The target is the chemotaxis protein methyltransferase CheR, possibly a single domain of it.

Target sequence: MSETTPLRVLLVDDNDLAAELLAEFVGIVGHQVHVAGTATEGLALATEHAPQVAIVDIILPDMDGYQLAKRLRAQFGANLLILALSGLPRNADHADDAVFDGWLEKPVDLAALESRLQQAAAERAS

Starting nanobody, numbered sequentially along the chain: QVQLVESGGGLVQAGGSLRLSCAASGFTVSDVASGWYRQAPGKEREFVAAISRLLGLTYYADSVKGRFTISRDNAKNTVYLQMNSLKPEDTAVYYCAVLLREGGRRTYYELYWGQGTQVTVSS

The predicted pose of the binder on its target:
Amino acid sequence: MSETTPLRVLLVDDNDLAAELLAEFVGIVGHQVHVAGTATEGLALATEHAPQVAIVDIILPDMDGYQLAKRLRAQFGANLLILALSGLPRNADHADDAVFDGWLEKPVDLAALESRLQQAAAERAS
Amino acid sequence: QVQLVESGGGLVQAGGSLRLSCAASGFTVSDVASGWYRQAPGKEREFVAAISRLLGLTYYADSVKGRFTISRDNAKNTVYLQMNSLKPEDTAVYYCAVLLREGGRRTYYELYWGQGTQVTVSS
């Protein structure tokens, strides 16, 4: 992995162990990571820290991840990369599918995540 | 006070081996994820290898897979990078880093860096 600039990453996932492991990996590859266990917390952290990438679990305790992603898109526009995190394959027929820039099917392929983050970092450096 | 001291670098011929050590003080190395990174002249720092806190899972950059091995000795509070089959393109300053968490909380993660050790691989 080659990296030019650390990204500010927001992870929203209510599973404490899974969230810890994923945040650990994203930090290991050189990014700054904030973690929220609810969509409401995630929105607050996003406002406070202005993330460049959001990884959003589809199933959250207080709203579904499509609704959270729509709010994040409304606030940050195209400058925020929004990745879905789900135990299910991407449903392209979902009315709000287009809000996501990518889909991380559980269990997360860490090499694929690393590559996607490296791509995002490189695009911002140019 | 948190400190990371890398050692074991030096000059080695292509095909040779080196073992890098990262001695940690001011914290317990098994409480954090640890990694090795490198920066060649005129290039950006890149990930080489890491070992996770929880399950001790190891990760490697594609360029070093099968040649480098990261390990951790909790009794010595030290992280190692065994580098075999070295190539001239492995020439770089190698940095140890650990993933510290703000106040012991899981909310924020960021790397803390050592000072680096030079590895030079001659052809």

All structures here are computed, and every statement about binding comes from calculation rather than experiment.

Trial 1 makes three substitutions in the nanobody: L54R, R106N and L111Y. Leu54, in CDR2, rests against the target's Glu20 and Leu21. In CDR3, Arg106 only grazes the target's Val35, and Leu111 lies at the edge of its Gly27, Ile28 and Gly30. Predicted affinity is far lower, and the starting design stays. No reliable bound arrangement emerges, so there are no new contacts to examine. A charge beside the target's Leu21 or a bulky ring near its Gly27 could be responsible, but the effects cannot be separated.

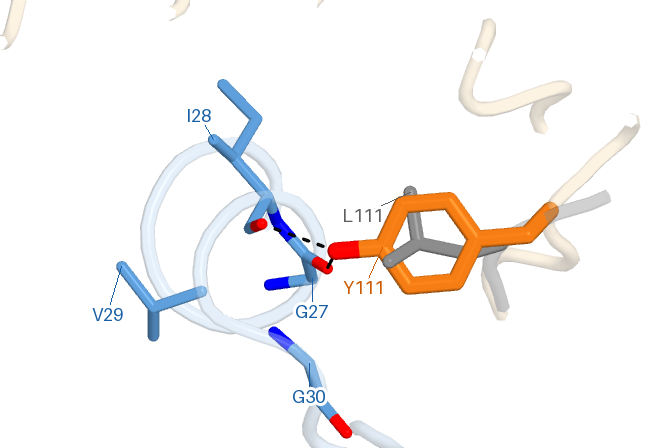
L111Y near the target's Gly27, Ile28, Val29 and Gly30, with the old side chain gray, the new one orange and target residues blue. Each close-up shows one of several predicted models, with close polar atoms joined by dashes; the description keeps to bonds found in a majority of the models.

Trial 2 tests L99I alone. Leu99, in CDR3, lies against Glu24 and Gly27 of a target helix. Computed binding goes down, and leucine is retained. Ile99 still touches Gly27 but trades Glu24 for the target's Ile28. The two side chains are equal in size and similarly hydrophobic, so shape is the likely cause: isoleucine branches closer to the backbone and may fit this helix surface less well.

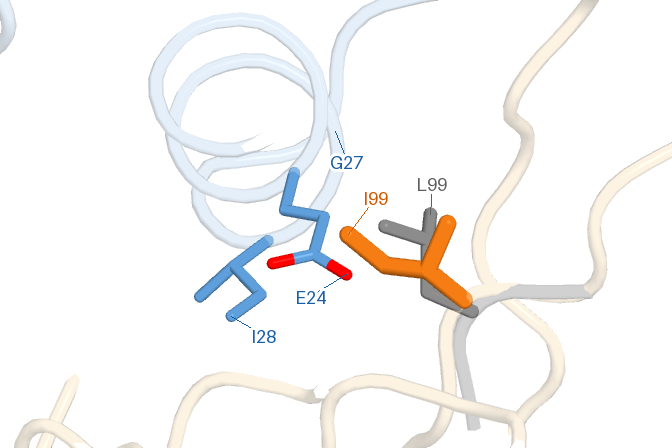
L99I with the target's Glu24, Gly27 and Ile28.

Trial 3 introduces Y108T in CDR3, where the tyrosine leans on His34 in a target strand. Predicted affinity is higher, and this becomes the best design so far. Thr108 keeps the packing against His34 and adds a hydrogen bond to it. Threonine carries a methyl and a hydroxyl close to the backbone, which probably lets it do both jobs at short range. It also suits an extended chain, and its nanobody neighbours Thr107 and Tyr109 pair backbone to backbone with the target's Val35 and Val33.

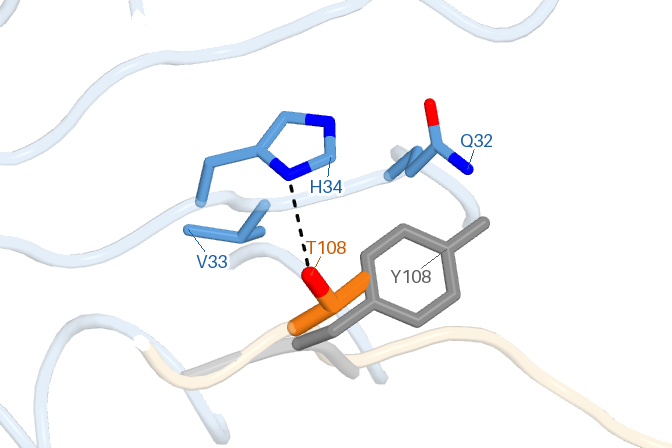
Y108T beside the target's Gln32, Val33 and His34.

Trial 4 combines L54F, L99R and R105Y. In the best design so far, Leu54 touches the target's Glu20, Leu99 covers its Glu24 and Gly27, and Arg105 in CDR3 forms a salt bridge with its Glu41. Computed binding drops sharply, and the set is discarded. The variant has no dependable modelled position on the target. It replaces both leucines with larger residues and removes a charge pair, any of which might matter.

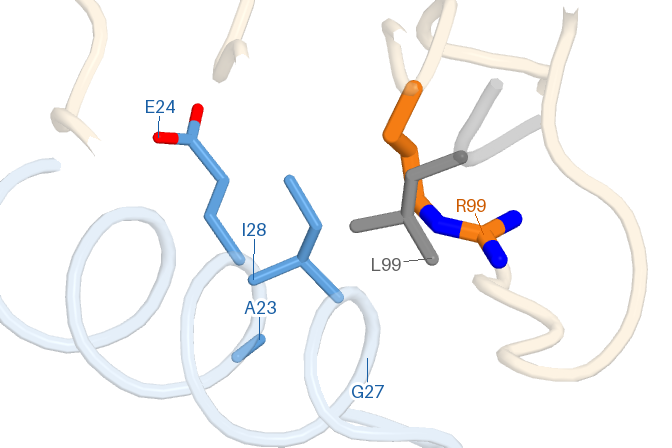
L99R with the target's Ala23, Glu24, Gly27 and Ile28.

Trial 5 brings together L54I, T107S and T108D. Leu54 sits on the target's Glu20, the backbone of Thr107 bonds to that of the target's Val35, and Thr108 both packs against and hydrogen bonds to its His34. The result is a much lower predicted affinity, so none is kept. Ile54 touches the target's Leu17 and Glu20, and Asp108 keeps a hydrogen bond to His34 without the packing. Ser107 merely brushes the strand, while the nanobody's Tyr109 loses its backbone bond to the target's Val33 and its contact with Val35. New contacts elsewhere, including a salt bridge from the nanobody's Arg53 to the target's Glu24, do not compensate. Loss of strand pairing is a plausible explanation, though which substitution causes it is unclear.

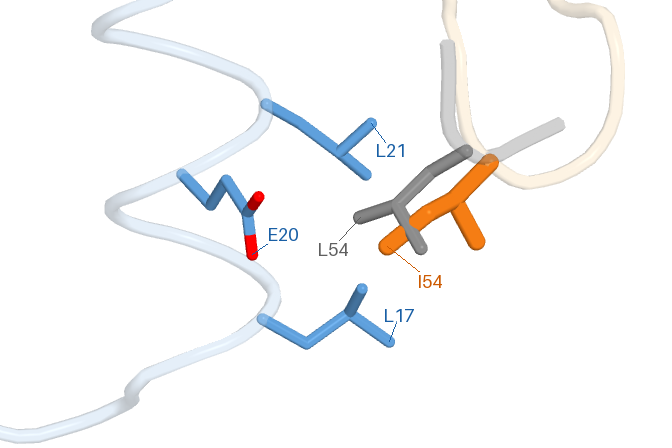
L54I among the target's Leu17, Glu20 and Leu21.

Trial 6 changes three CDR3 residues with L99N, R105H and E110S. Leu99 packs against the target's Glu24 and Gly27, Arg105 pairs with its Glu41, and Glu110 hydrogen bonds to its Gln32. Computed binding falls a long way, leaving the best design so far unchanged. No trustworthy complex is predicted. Giving up a hydrophobic contact, a full positive charge and the reach of glutamate together may be too much, but no single loss can be blamed.

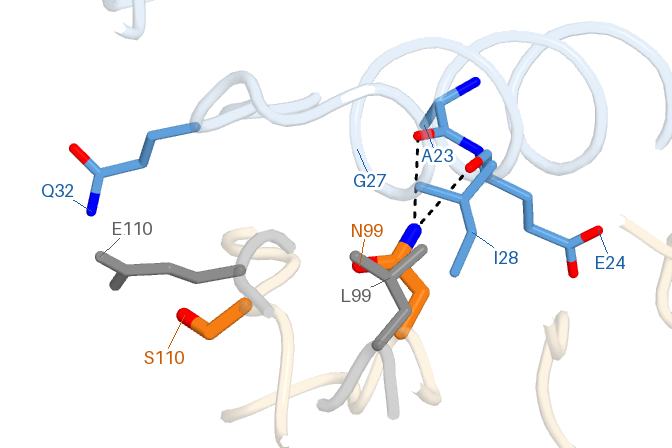
L99N and E110S with the target's Ala23, Glu24, Gly27, Ile28 and Gln32.

Trial 7 is the single substitution S52A, at a CDR2 serine that has only marginal contact with the target's Glu24. Predicted affinity is essentially unchanged, and the substitution is not adopted. Alanine touches Glu24 just as lightly, which suggests that the hydroxyl contributes little in this design.

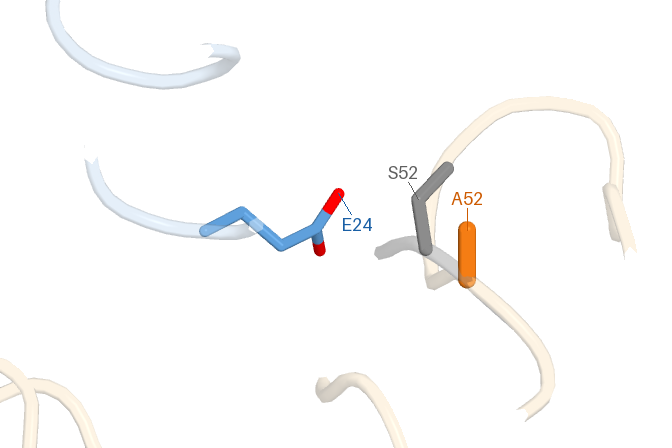
S52A next to the target's Glu24.

Trial 8 applies R53N, Y59F and T108A. In CDR2, Arg53 forms a salt bridge with the target's Glu20 and a backbone hydrogen bond to its Glu24, while Tyr59 rests on its Ile28. Thr108 engages the target's His34. This time computed binding goes down, and the variant is set aside. Asn53 bonds to and packs against Glu24 but has no link to Glu20, Phe59 moves to the target's Phe25, and Ala108 hardly reaches His34. The nanobody's Glu110 also loses its bond to the target's Gln32, although framework Tyr37 gains backbone partners in the target's Val29 and Gly30. A looser hold on the strand may contribute, but the CDR2 changes could too.

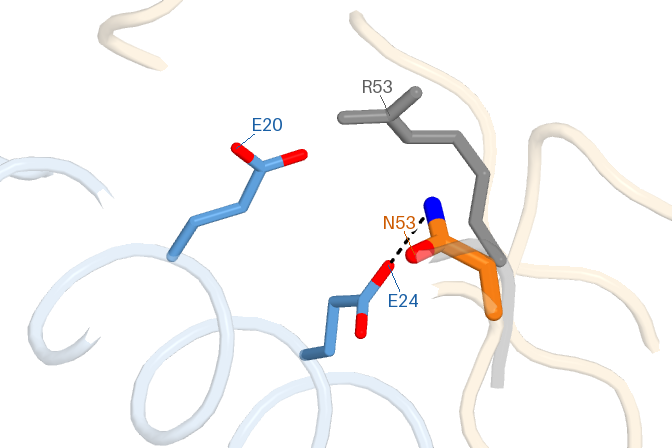
R53N with the target's Glu20 and Glu24.

Trial 9 pairs R53N with T108S, again replacing the arginine that bridges to the target's Glu20 and the threonine that sits on its His34. Predicted affinity comes out lower, and neither is carried forward. Asn53 retains only the backbone bond to the target's Glu24. Ser108 touches His34 but makes no hydrogen bond, despite having a hydroxyl. Threonine's methyl may help to orient that group, although the simultaneous change at position 53 leaves the cause of the decline open.

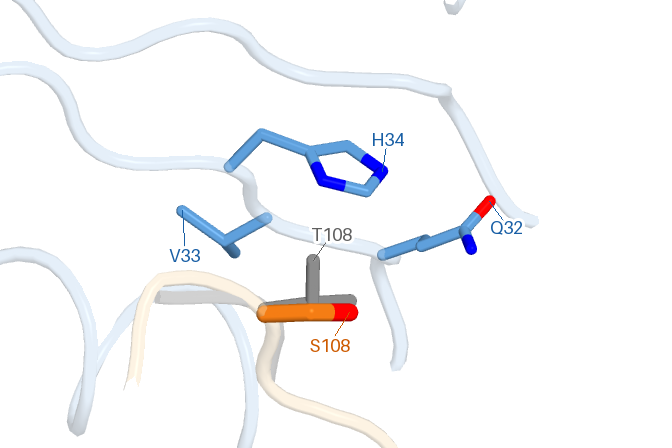
T108S beside the target's Gln32, Val33 and His34.

Trial 10 alters consecutive CDR3 positions with R105K, R106K and T107N. Arg105 pairs with the target's Glu41. Arg106, in the best design so far, lies along the target's Leu45 and forms a salt bridge with its Glu48, and Thr107 makes the backbone bond to its Val35. Computed binding goes down, so the original residues stay. Asn107 preserves the backbone bond and packs against Val35, but neither lysine finds a lasting partner. The nanobody's Phe47 also leaves the target's Ile28. Positive charge alone seems insufficient here, perhaps because arginine's longer reach and broad, flat tip suit this acidic helix better.

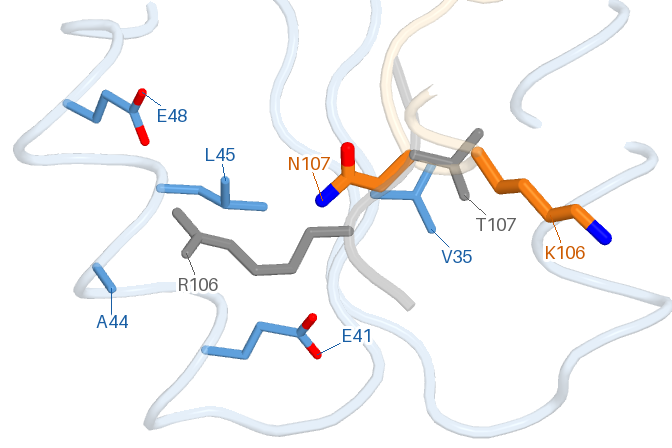
T107N and R106K with the target's Val35, Glu41, Ala44, Leu45 and Glu48.

Trial 11 consists of R53I, L57G and L100R. Arg53 has its salt bridge to the target's Glu20 and its backbone bond to Glu24, whereas Leu57 in CDR2 and Leu100 in CDR3 make no consistent contact with the target. Computed binding goes up, and all three enter the best design so far. Ile53 keeps the backbone bond without the salt bridge, and Gly57 and Arg100 remain out of steady contact. The gains appear nearby: the nanobody's Ser52 now hydrogen bonds to the target's Glu24, and its Leu54 both packs against that glutamate and bonds to it through the backbone. Meanwhile the nanobody's Ala33 and Phe47 lose contact with the target's Ile28. CDR2 seems to settle more closely around Glu24, possibly helped by glycine's flexibility, but no one substitution can take the credit. The salt bridge from position 53 is evidently dispensable in this setting.

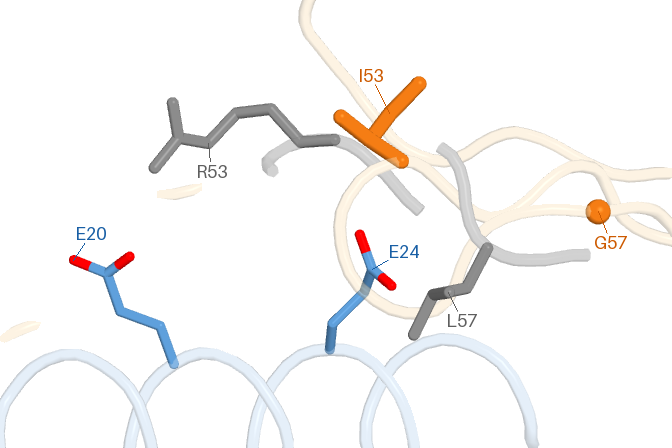
R53I and L57G with the target's Glu20 and Glu24.

Trial 12 tests T108F, replacing the threonine that packs against and hydrogen bonds to the target's His34. Predicted affinity is lower, and threonine stays. Phe108 still packs against the histidine but cannot form the side-chain hydrogen bond, and renewed contact between the nanobody's Ala33 and the target's Ile28 does not make up for it. Across the variants at position 108, only threonine provides both packing and a hydrogen bond, which probably explains its advantage.

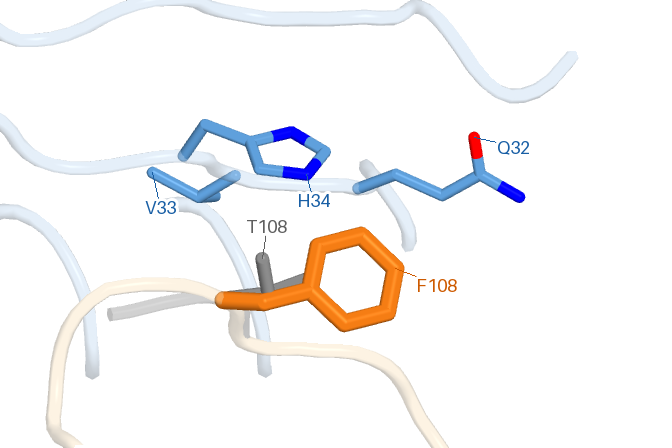
T108F beside the target's Gln32, Val33 and His34.

Trial 13 makes L99P and L111F in CDR3. Leu99 rests on the target's Glu24 and Gly27, and Leu111 skims its Gly27, Ile28 and Gly30. There is a steep fall in computed binding, and both leucines are retained. The prediction gives no convincing bound structure. Proline restricts the backbone and removes an amide hydrogen, which could distort the base of the loop, while phenylalanine might crowd the end of the target helix. Either explanation remains tentative.

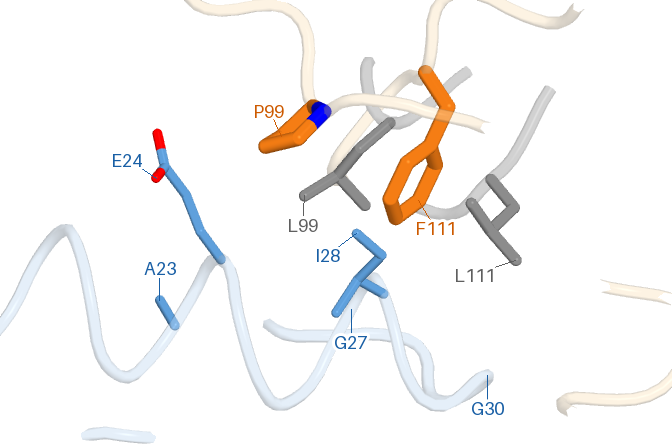
L99P and L111F with the target's Ala23, Glu24, Gly27, Ile28 and Gly30.

Trial 14 combines S52A and T107S. Ser52 now hydrogen bonds to the target's Glu24, and Thr107 pairs through its backbone with the target's Val35. Predicted affinity is higher, making this the best design so far. Ala52 gives up the hydrogen bond and only brushes the target's Glu24 and Ile28, while Ser107 preserves the strand pairing. The nanobody's Tyr59 gains contact with the target's Phe25, but its Leu54 leaves the target's Leu21 and its Arg101 loses a salt bridge to Glu20. These contacts do not readily explain the gain. S52A was neutral alone in an earlier design and T107S was part of the unfavorable set in trial 5, so the benefit may depend on the surrounding residues.

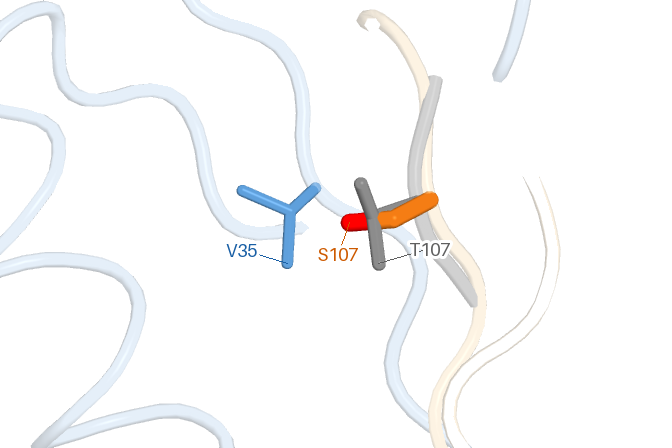
T107S with the target's Val35.

Trial 15 tests Y59F, removing the hydroxyl from the CDR2 tyrosine that lies against the target's Phe25. Computed binding stays about level, and tyrosine is kept. Phe59 has only light contact with the target's Phe25 and Ile28. Elsewhere, the nanobody's Glu44 meets the target's Glu3, its Phe47 leaves the target's Val29, and its Leu99 leaves Ile28. The small shifts may offset one another, and the hydroxyl appears to matter little.

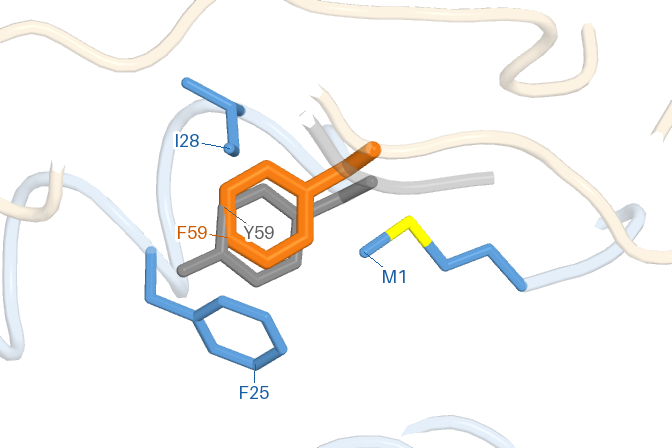
Y59F with the target's Met1, Phe25 and Ile28.

The best design overall is that of trial 14, carrying S52A, R53I, L57G, L100R, T107S and Y108T. Its predicted affinity is far higher than that of the starting nanobody, and its interface is modelled with confidence.

Final sequence: QVQLVESGGGLVQAGGSLRLSCAASGFTVSDVASGWYRQAPGKEREFVAAIAILLGGTYYADSVKGRFTISRDNAKNTVYLQMNSLKPEDTAVYYCAVLRREGGRRSTYELYWGQGTQVTVSS

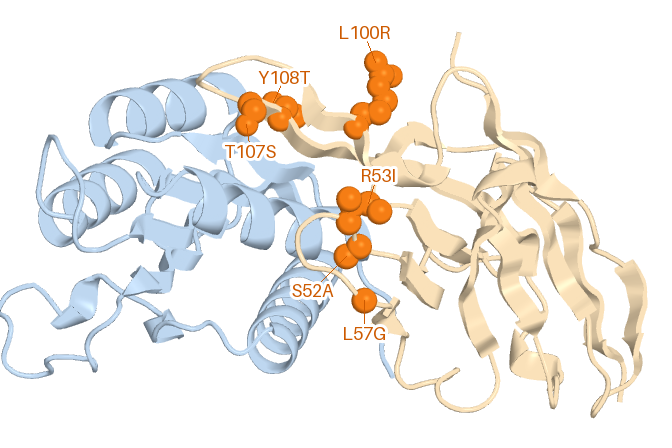
The whole final complex, with the target pale blue, the nanobody pale orange and side chains that differ from the start shown as orange spheres.

The predictions favor a binder that holds both the target helix around Glu24 and the strand from Gln32 to Val35. On the helix, the target's Glu24 takes hydrogen bonds from the backbone of nanobody residues 53 to 55, so loop shape seems more important there than a positive charge at 53. Hydrophobic side chains cover the surrounding surface: Leu54 lies on the target's Glu20 and Glu24, Leu55 on its Leu21, Phe25 and Leu110, and Leu99 on its Glu24, Gly27 and Ile28. An aromatic ring at nanobody position 59, tyrosine or phenylalanine, suits the area near the target's Phe25. The framework helps as well, with Tyr37 bonding to the backbone of the target's Ile28, Phe47 touching its Val29 and Lys43 pairing with its Glu3.

Along the strand, the predictions favor backbone pairing from nanobody positions 107 and 109 to the target's Val35 and Val33. Between them, threonine at 108 offers the target's His34 both packing and a hydrogen bond. The ring of the nanobody's Tyr109 covers the target's Ala23 and Val35, its Glu110 reaches the target's Gln32, and arginine at 106 spans the target's Glu41, Leu45 and Glu48.

The clearest things to avoid, since each lowers predicted affinity on its own, are isoleucine at nanobody position 99 and an aromatic ring in place of Thr108. Evidence from combined substitutions also argues, less firmly, against other replacements of Leu99, replacing Leu54, aromatic residues at 111, lysines at 105 and 106, and changes that loosen the pairing with the target strand.